The target is the mRNA-degrading endonuclease toxin of a MazEF toxin-antitoxin module from Streptosporangiaceae.

Target sequence: MSPGDVWIVKHPVYGSEQVVLLSGALYNRQARVVFAAPVRTLVDSQGYSVPLSRGGYAAIDSMRMLAREDLIEQAGRLEEMDVTQIKIVLSVIFDLDID

Starting nanobody, numbered sequentially along the chain: QVQLVESGGGPVEAGGSLRLSCAASGRISKNIVLAWFRQAPGKEREFLSVLYWRNGINSIADSVKGRFTMSRDPAKITVYLQMNGLKPEDTAVYYCAAKDLSGLPGLYSEKDYDDWGQGTQVTVSS

Structure prediction before any mutation:
Amino acid sequence: MSPGDVWIVKHPVYGSEQVVLLSGALYNRQARVVFAAPVRTLVDSQGYSVPLSRGGYAAIDSMRMLAREDLIEQAGRLEEMDVTQIKIVLSVIFDLDID
Amino acid sequence: QVQLVESGGGPVEAGGSLRLSCAASGRISKNIVLAWFRQAPGKEREFLSVLYWRNGINSIADSVKGRFTMSRDPAKITVYLQMNGLKPEDTAVYYCAAKDLSGLPGLYSEKDYDDWGQGTQVTVSS
Repeated sequence: MSPGDVWIVKHPVYGSEQVVLLSGALYNRQARVVFAAPVRTLVDSQGYSVPLSRGGYAAIDSMRMLAREDLIEQAGRLEEMDVTQIKIVLSVIFDLDID
Repeated sequence: QVQLVESGGGPVEAGGSLRLSCAASGRISKNIVLAWFRQAPGKEREFLSVLYWRNGINSIADSVKGRFTMSRDPAKITVYLQMNGLKPEDTAVYYCAAKDLSGLPGLYSEKDYDDWGQGTQVTVSS
């Protein structure tokens, strides 16, 4: 499980939903929860969303924790350029620098 | 507004190399994103590369991956486009563009960028 992996996950209200994983592979391997952003069909112009090459938008500022058991099946993986844009947006949201 | 000045263009033989520079000045956001585009005569501007200034995360378009690389000078607000293995079809005006990530979504289209340089001509002869 790596950043950019697309999963179908359980949702207590909607039954299931599509998400993109945001948390790193080493973290995901050892953690009880993973961090993911929902894939939407409509963009929130006031949010931090990434348009995806495969269609839809990853709503990065609507990320949430998911228990590992809520991951139903992998539905694909994002293109490298989409993953790069997600990393840039995460860097903005979390104010991350490199010296 | 951000002022962008490209330099380093000129004539070059096929198979040769050039390094383009883009110096940014003016009102510089800490969340500035810098990009390279090119425009051949009669064509639309083509995305080449993008770099997020604060941490250097960058991406290169598939069409030039392996030949072109984007980098930055951490001592000043300057980005570079290193172009190797140049071909006649690389002949174009090369543009630097900038945006603040607090603005519009997207990084890969001409319409995503607010500020543009004047361009620098690259001409690759056979």

All structures and binding effects described here are computed, not measured.

The first mutant carries Tyr52Leu in the binder's CDR2 and is a better predicted binder than the starting design. Tyrosine lies against the target's helical residues Ile88, Ser91 and Val92, whereas leucine keeps only Ile88. The benefit may come from adjustments nearby: binder Lys30 gains a salt bridge to target Asp97, binder Asn31 reaches Val92, and binder Arg54 hydrogen bonds to the Leu96 backbone. This mutant becomes the running best.

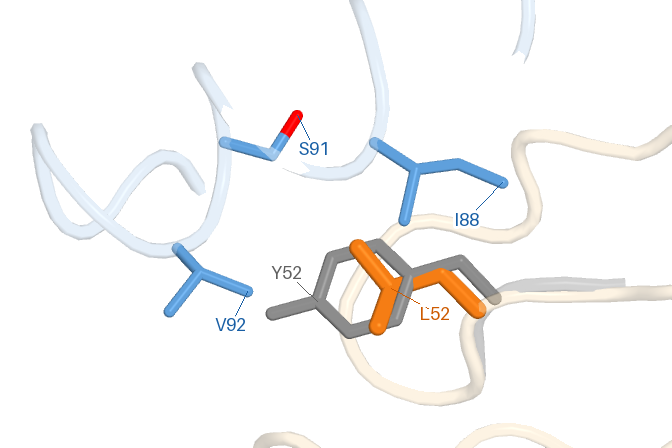
Tyr52Leu, with the old side chain in gray, the new one in orange, and target Ile88, Ser91 and Val92 in blue. These views use one predicted model apiece and draw its polar contacts as dashes; the text goes by what most predictions agree on, which may be fewer bonds.

With Asn31Met in CDR1, predicted affinity decreases sharply. Asparagine rests against target Val92, and although methionine might seem a natural partner for valine, the mutant has no reliable modelled placement. The longer side chain may not fit.

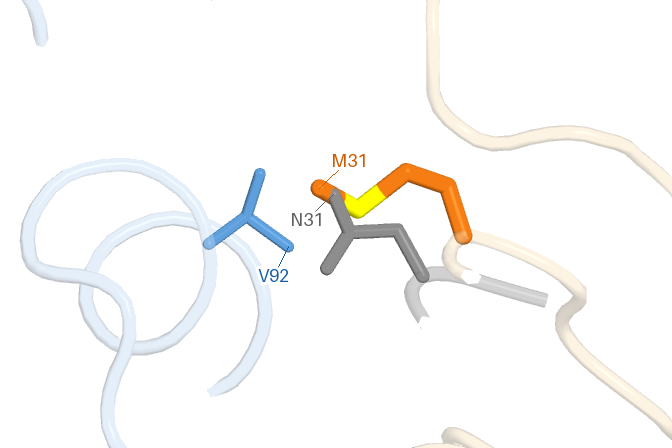
Asn31Met beside target Val92.

Pairing Leu52Thr with Tyr108Arg in CDR3 gives a far poorer predicted binder. In the running best, Leu52 meets target Ile88, while Tyr108 lies against target Met81 and Gln85 and hydrogen bonds to the Met81 backbone. Both edits reduce nonpolar surface, but there is no dependable pose and neither can be singled out.

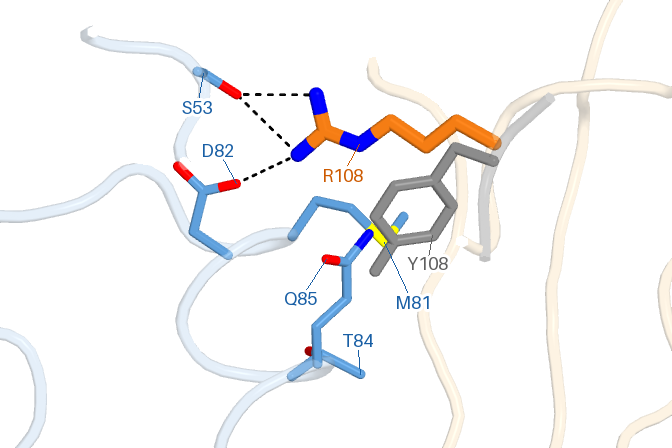
Tyr108Arg with target Met81, Asp82, Thr84 and Gln85.

Leu52Asn on its own decreases predicted affinity. Asparagine is close to leucine in size but polar, so it is probably a poor partner for the hydrocarbon side chain of target Ile88. Its own contacts are uncertain.

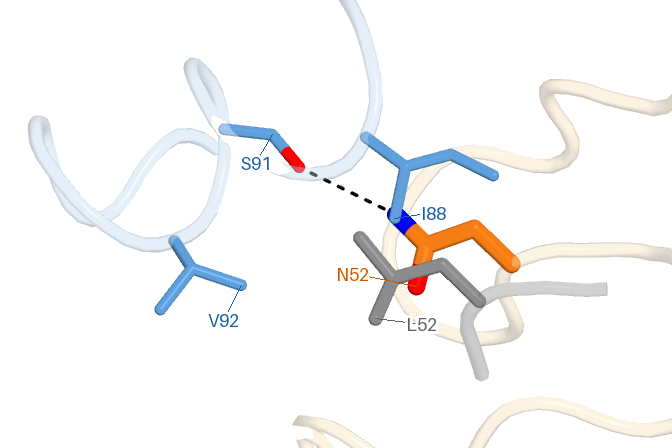
Leu52Asn near target Ile88, Ser91 and Val92.

The next mutant combines Arg54Asn in CDR2 with Gly103Phe in CDR3 and is a poorer predicted binder. Arginine forms salt bridges with Asp95 and Asp97 in a target loop; the short, neutral asparagine only grazes that loop, and binder Asn55 loses contact with Asp97. Position 103 merely trades a faint touch on target Ser45 for one on Gly47. Lost charge pairing is a plausible cause, though the edits are not separated.

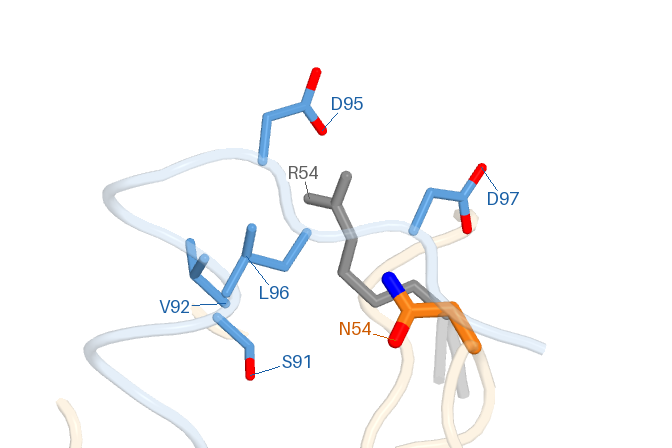
Arg54Asn with target Asp95, Leu96 and Asp97.

When Arg54Lys, Gly56Thr, Leu107Ala and Tyr108Asn are made together, predicted affinity decreases. Lysine keeps a salt bridge to target Asp95 but not Asp97, and hydrogen bonds to the backbone at Ser91 and Ile98. Thr56 reaches target Ile98, where glycine had no lasting contact. In CDR3, however, the smaller side chains give up most of the packing on target Met81, Gln85 and Ile88, which may outweigh those gains.

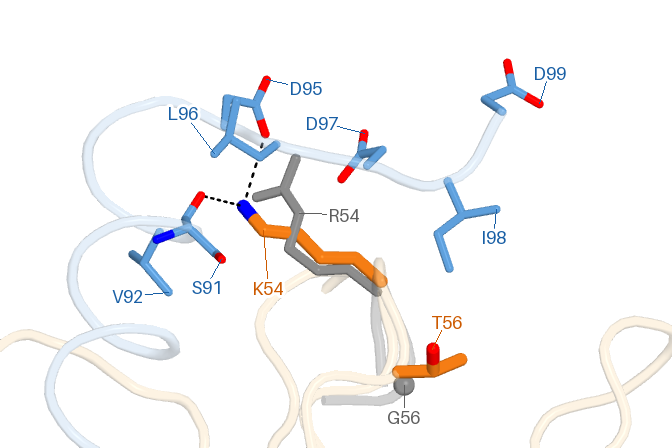
Arg54Lys and Gly56Thr with target Ser91, Asp95, Asp97 and Ile98.

Arg54Val with Ser102Ile makes a poorer predicted binder, and its position on the target is unresolved. Ser102 only brushes target Tyr48 in the running best, so the more evident chemical loss is at position 54, where valine cannot pair with the target's aspartates.

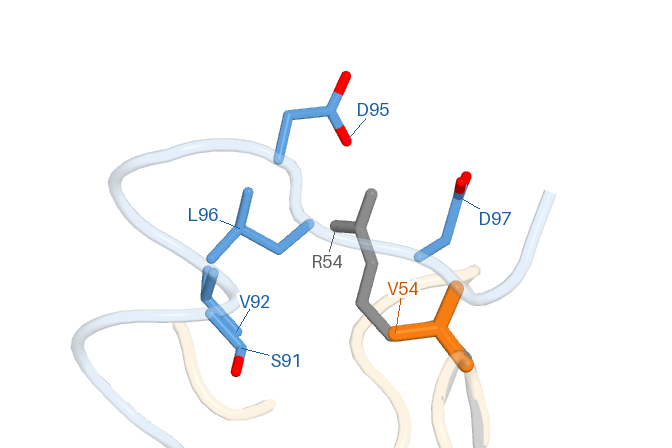
Arg54Val alongside target Asp95, Leu96 and Asp97.

With Arg54Trp alone, predicted affinity decreases steeply, and no trustworthy complex emerges. Here the effect belongs to position 54. A rigid, uncharged ring presumably cannot replace a flexible cation next to target Asp95 and Asp97.

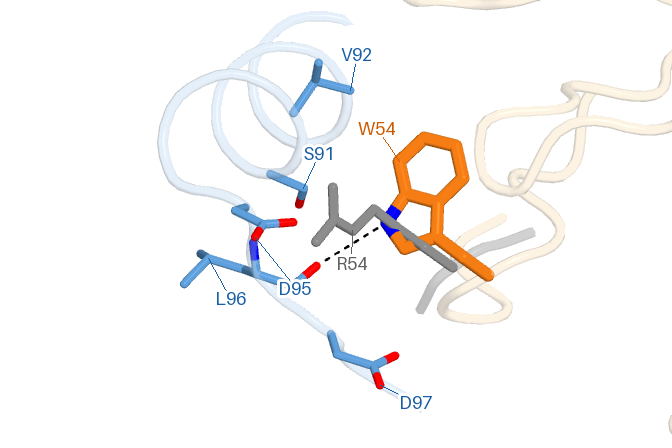
Arg54Trp with target Ser91, Val92, Asp95 and Asp97.

The neighboring edit Asn55Ile yields a poorer predicted binder. Asparagine hydrogen bonds to target Ser91 and sits against Asp97 and Ile98. The mutant's pose is uncertain, but an isoleucine side chain cannot make that hydrogen bond, which may explain the result.

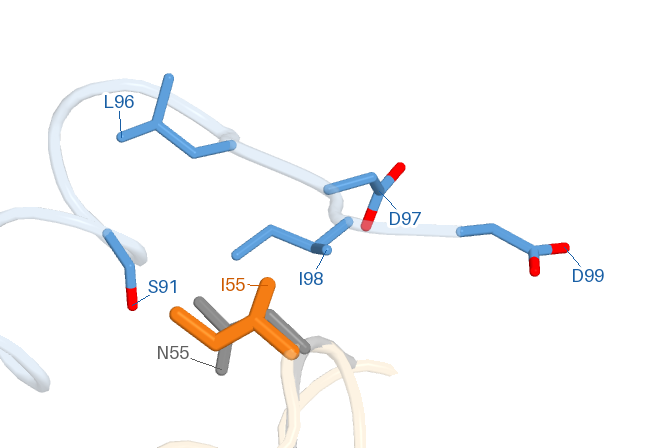
Asn55Ile among target Ser91, Asp97 and Ile98.

Gly106Tyr in CDR3 leaves predicted affinity essentially unchanged. Glycine skims target Pro51 and Gln85, while tyrosine settles against Pro51. Binder Leu104 also reaches target Val43, and binder Pro105 gains contact with Val89 and a backbone hydrogen bond to Gln85. These additions do not explain the flat result, and the edit is not kept.

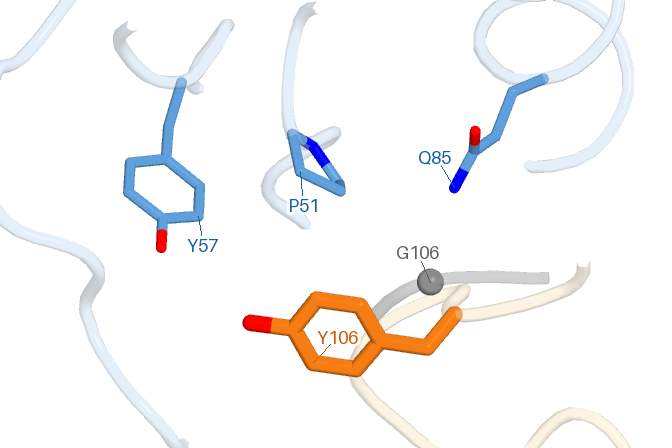
Gly106Tyr with target Pro51, Tyr57 and Gln85.

The Leu52Phe mutant is about as good a predicted binder as the running best. The ring keeps target Ile88 and adds Val92, and binder Arg54 gains a hydrogen bond to the Ser91 backbone. Meanwhile, binder Asn31 loses Val92 and binder Leu107 loses Ile88, so the changes may cancel. Leucine stays.

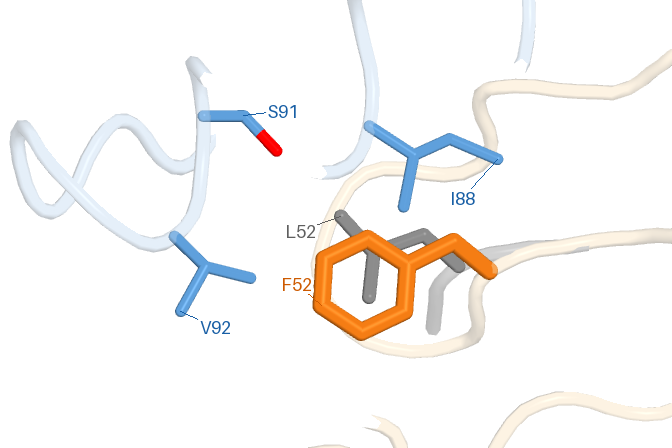
Leu52Phe beside target Ile88, Ser91 and Val92.

Arg54Pro together with Leu107Thr produces a much poorer predicted binder, which cannot be placed on the target with any certainty. Proline has no charge to offer target Asp95 and Asp97 and may distort CDR2. Threonine presents less nonpolar surface where leucine lies against target Gln85 and Ile88. Either edit could contribute.

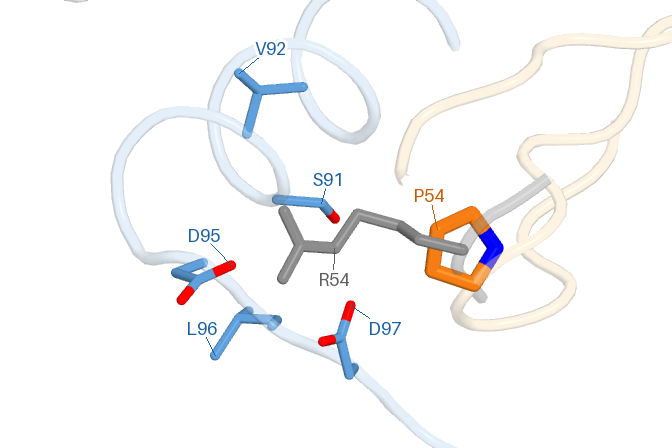
Arg54Pro near target Asp95, Leu96 and Asp97.

With Leu101Tyr and Ser102Arg in CDR3, predicted affinity increases. Position 101 shifts its packing along the target helix from Val92 to Val89, while position 102 goes from a slight touch on target Tyr48 to no persistent contact. The aromatic ring may suit this nonpolar surface better, but neither edit is tested alone. Both enter the running best.

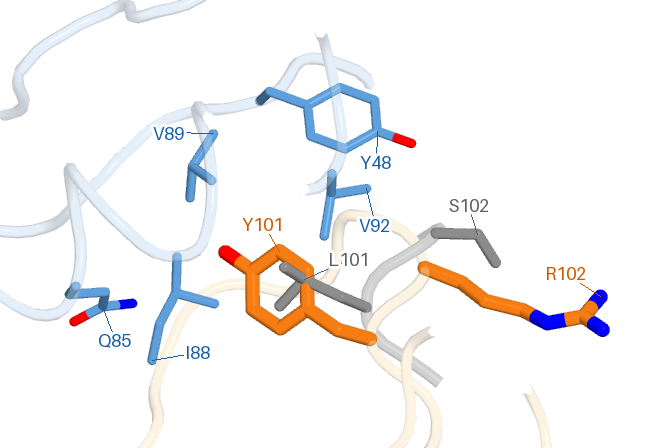
Leu101Tyr and Ser102Arg with target Tyr48, Val89 and Val92.

The Leu52Ile mutant is a far poorer predicted binder. Leucine's contact with target Ile88 gives way to an unresolved pose, although the two side chains are equal in size and both nonpolar. Isoleucine branches right next to the backbone, so shape probably matters here as well as hydrophobicity.

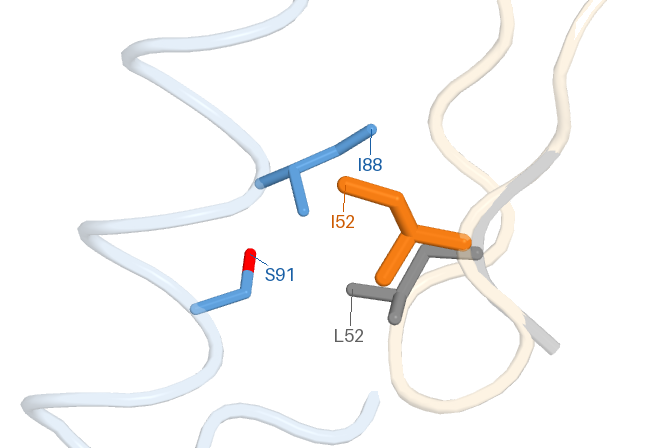
Leu52Ile, laid onto the earlier design's pose, with target Ile88 and Ser91.

Combining Leu52Pro and Leu107Arg decreases predicted affinity greatly. Both leucines touch target Ile88 in the running best, and Leu107 also meets target Gln85. The new contacts are unknown, but proline could strain the backbone, and arginine would bring a charge to a partly nonpolar patch.

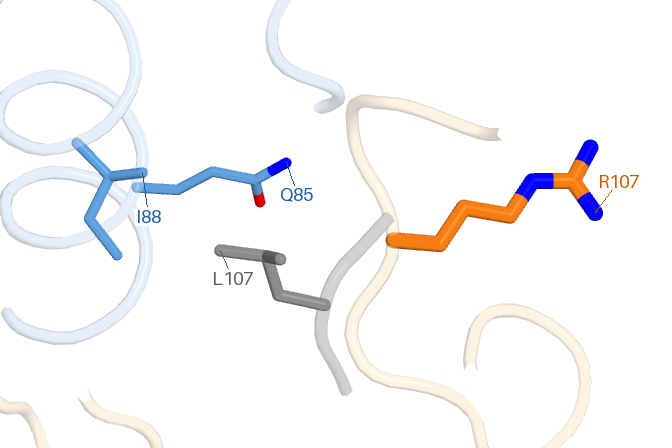
Leu107Arg, laid onto the earlier design's pose, with target Gln85 and Ile88.

Pro105Ser plus Leu107Ile gives a better predicted binder. Proline only skims target Ser49, Pro51 and Gln85, whereas Ser105 makes a backbone hydrogen bond to Gln85. Ile107 keeps target Gln85 but leaves Ile88, which binder Tyr101 now covers. Binder Leu104 gains packing on target Ser49 and a hydrogen bond between its backbone and that of Gly47. In exchange, binder Lys30 loses a salt bridge to target Asp95, and binder Tyr108 loses Gln85. Removing proline may free CDR3 to fit more closely, though the two edits are not separated. Both are carried forward.

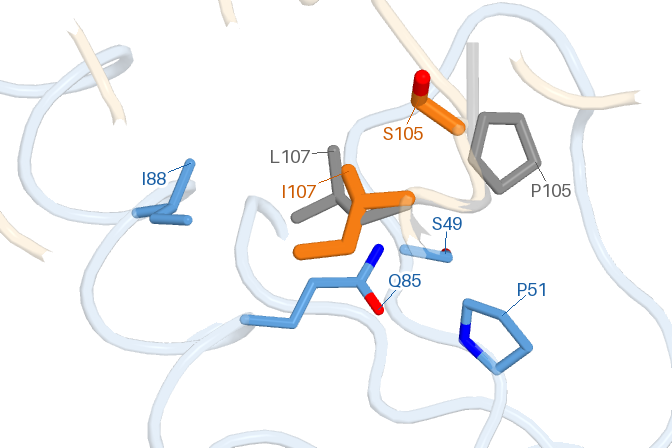
Pro105Ser and Leu107Ile with target Ser49, Pro51, Gln85 and Ile88.

A mutant bearing Leu52Val, Arg54Val, Asn58Asp and Arg102Ile is a much poorer predicted binder, with no credible pose. Asn58 and Arg102 have only marginal contact with target Thr84 and Tyr48, respectively. Earlier results point more toward the other two edits, which put a beta-branched side chain beside target Ile88 and remove the salt bridges to Asp95 and Asp97, but this mutant cannot settle the matter.

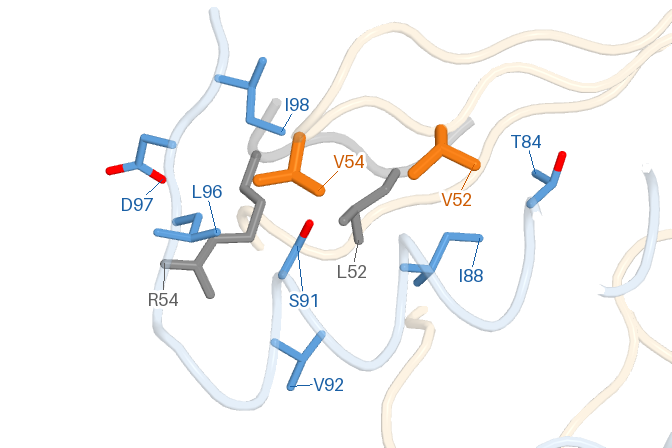
Arg54Val and Leu52Val with target Ile88, Ser91, Val92 and Asp97.

For Leu52Ile, Gly103Ile, Ser105Thr and Tyr108Asn together, predicted affinity decreases. Ile52 still meets target Ile88, Thr105 retains the backbone hydrogen bond to target Gln85, and Ile103 rests on target Gln46 and Tyr48, in a loop that glycine only brushed. Asn108, however, gives up the hydrogen bond and most of the packing at target Met81. Elsewhere, binder Lys30, Arg54 and Ser59 gain contacts, but binder Asn31 leaves target Val92, and binder Tyr101 and Leu104 lose their hydrogen bonds to target Gln85 and Gly47. Leu52Ile is a likely contributor, given its earlier result alone.

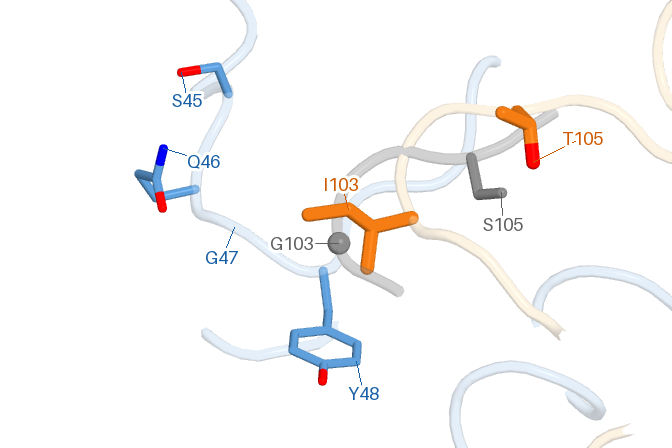
Gly103Ile and Ser105Thr with target Ser45, Gln46, Gly47 and Tyr48.

Leu52Phe, Arg102Ile, Leu104Phe and Gly106Asp jointly increase predicted affinity. Phe52 extends beyond target Ile88 to Ser91 and Val92. Phe104 keeps leucine's contacts with target Val43, Ser45, Gly47, Ser49 and Tyr57, and adds Pro51 and a hydrogen bond between its backbone and that of Ser45. Asp106 also lies against target Pro51, where glycine only grazed Gln85, while position 102 remains at the fringe of target Tyr48. Binder Arg54 gains packing on target Asp97 as binder Lys30 loses its salt bridge there. Broader coverage by the two rings may explain the gain, but Leu52Phe alone made little difference earlier, and no single edit can be credited. All four are kept.

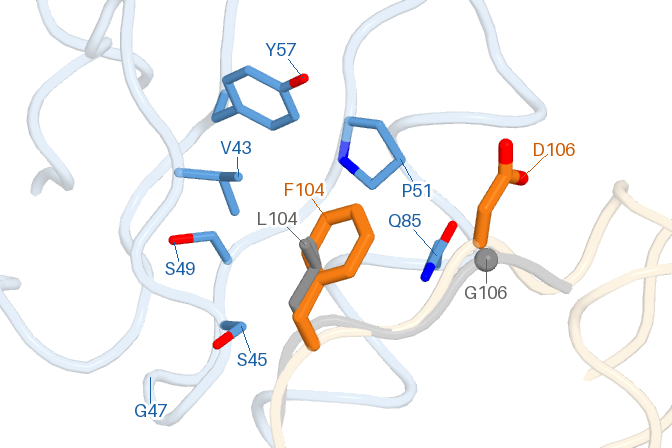
Leu104Phe and Gly106Asp with target Val43, Ser45, Ser49, Pro51 and Tyr57.

This last mutant is the best design overall, a far better predicted binder than the start, with a confidently modelled interface. Relative to the starting nanobody it carries Tyr52Phe, Leu101Tyr, Ser102Ile, Leu104Phe, Pro105Ser, Gly106Asp and Leu107Ile.

Final sequence: QVQLVESGGGPVEAGGSLRLSCAASGRISKNIVLAWFRQAPGKEREFLSVLFWRNGINSIADSVKGRFTMSRDPAKITVYLQMNGLKPEDTAVYYCAAKDYIGFSDIYSEKDYDDWGQGTQVTVSS

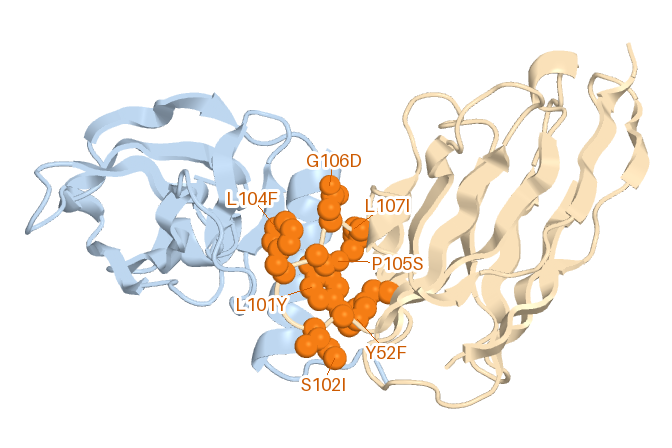
The final complex, with the target in pale blue, the binder in pale orange, and side chains that differ from the start as orange spheres.

The predictions favor a binder that covers the nonpolar face of the target helix from Met81 to Val92 and holds the loops beside it. At binder position 52, facing target Ile88, they favor leucine or phenylalanine. They favor arginine at 54 to pair with both Asp95 and Asp97 of the target, asparagine at 55 to hydrogen bond to target Ser91, and asparagine over methionine at 31.

In CDR3, the favored combination has Tyr101 across target Tyr48, Ile88, Val89 and Val92, and Phe104 on the patch formed by target Val43, Ser49, Pro51 and Tyr57. Backbone hydrogen bonds from binder positions 103 to 105 secure the loop, an aliphatic side chain at 107 meets target Gln85, and binder Tyr108 joins framework Phe47 on target Met81. Much of this rests on combined edits, so individual contributions are less certain.

The predictions argue against asparagine, proline or beta-branched residues at 52, loss of the positive charge at 54, and isoleucine at 55. More tentatively, they also disfavor small, polar or charged replacements at 107 and 108.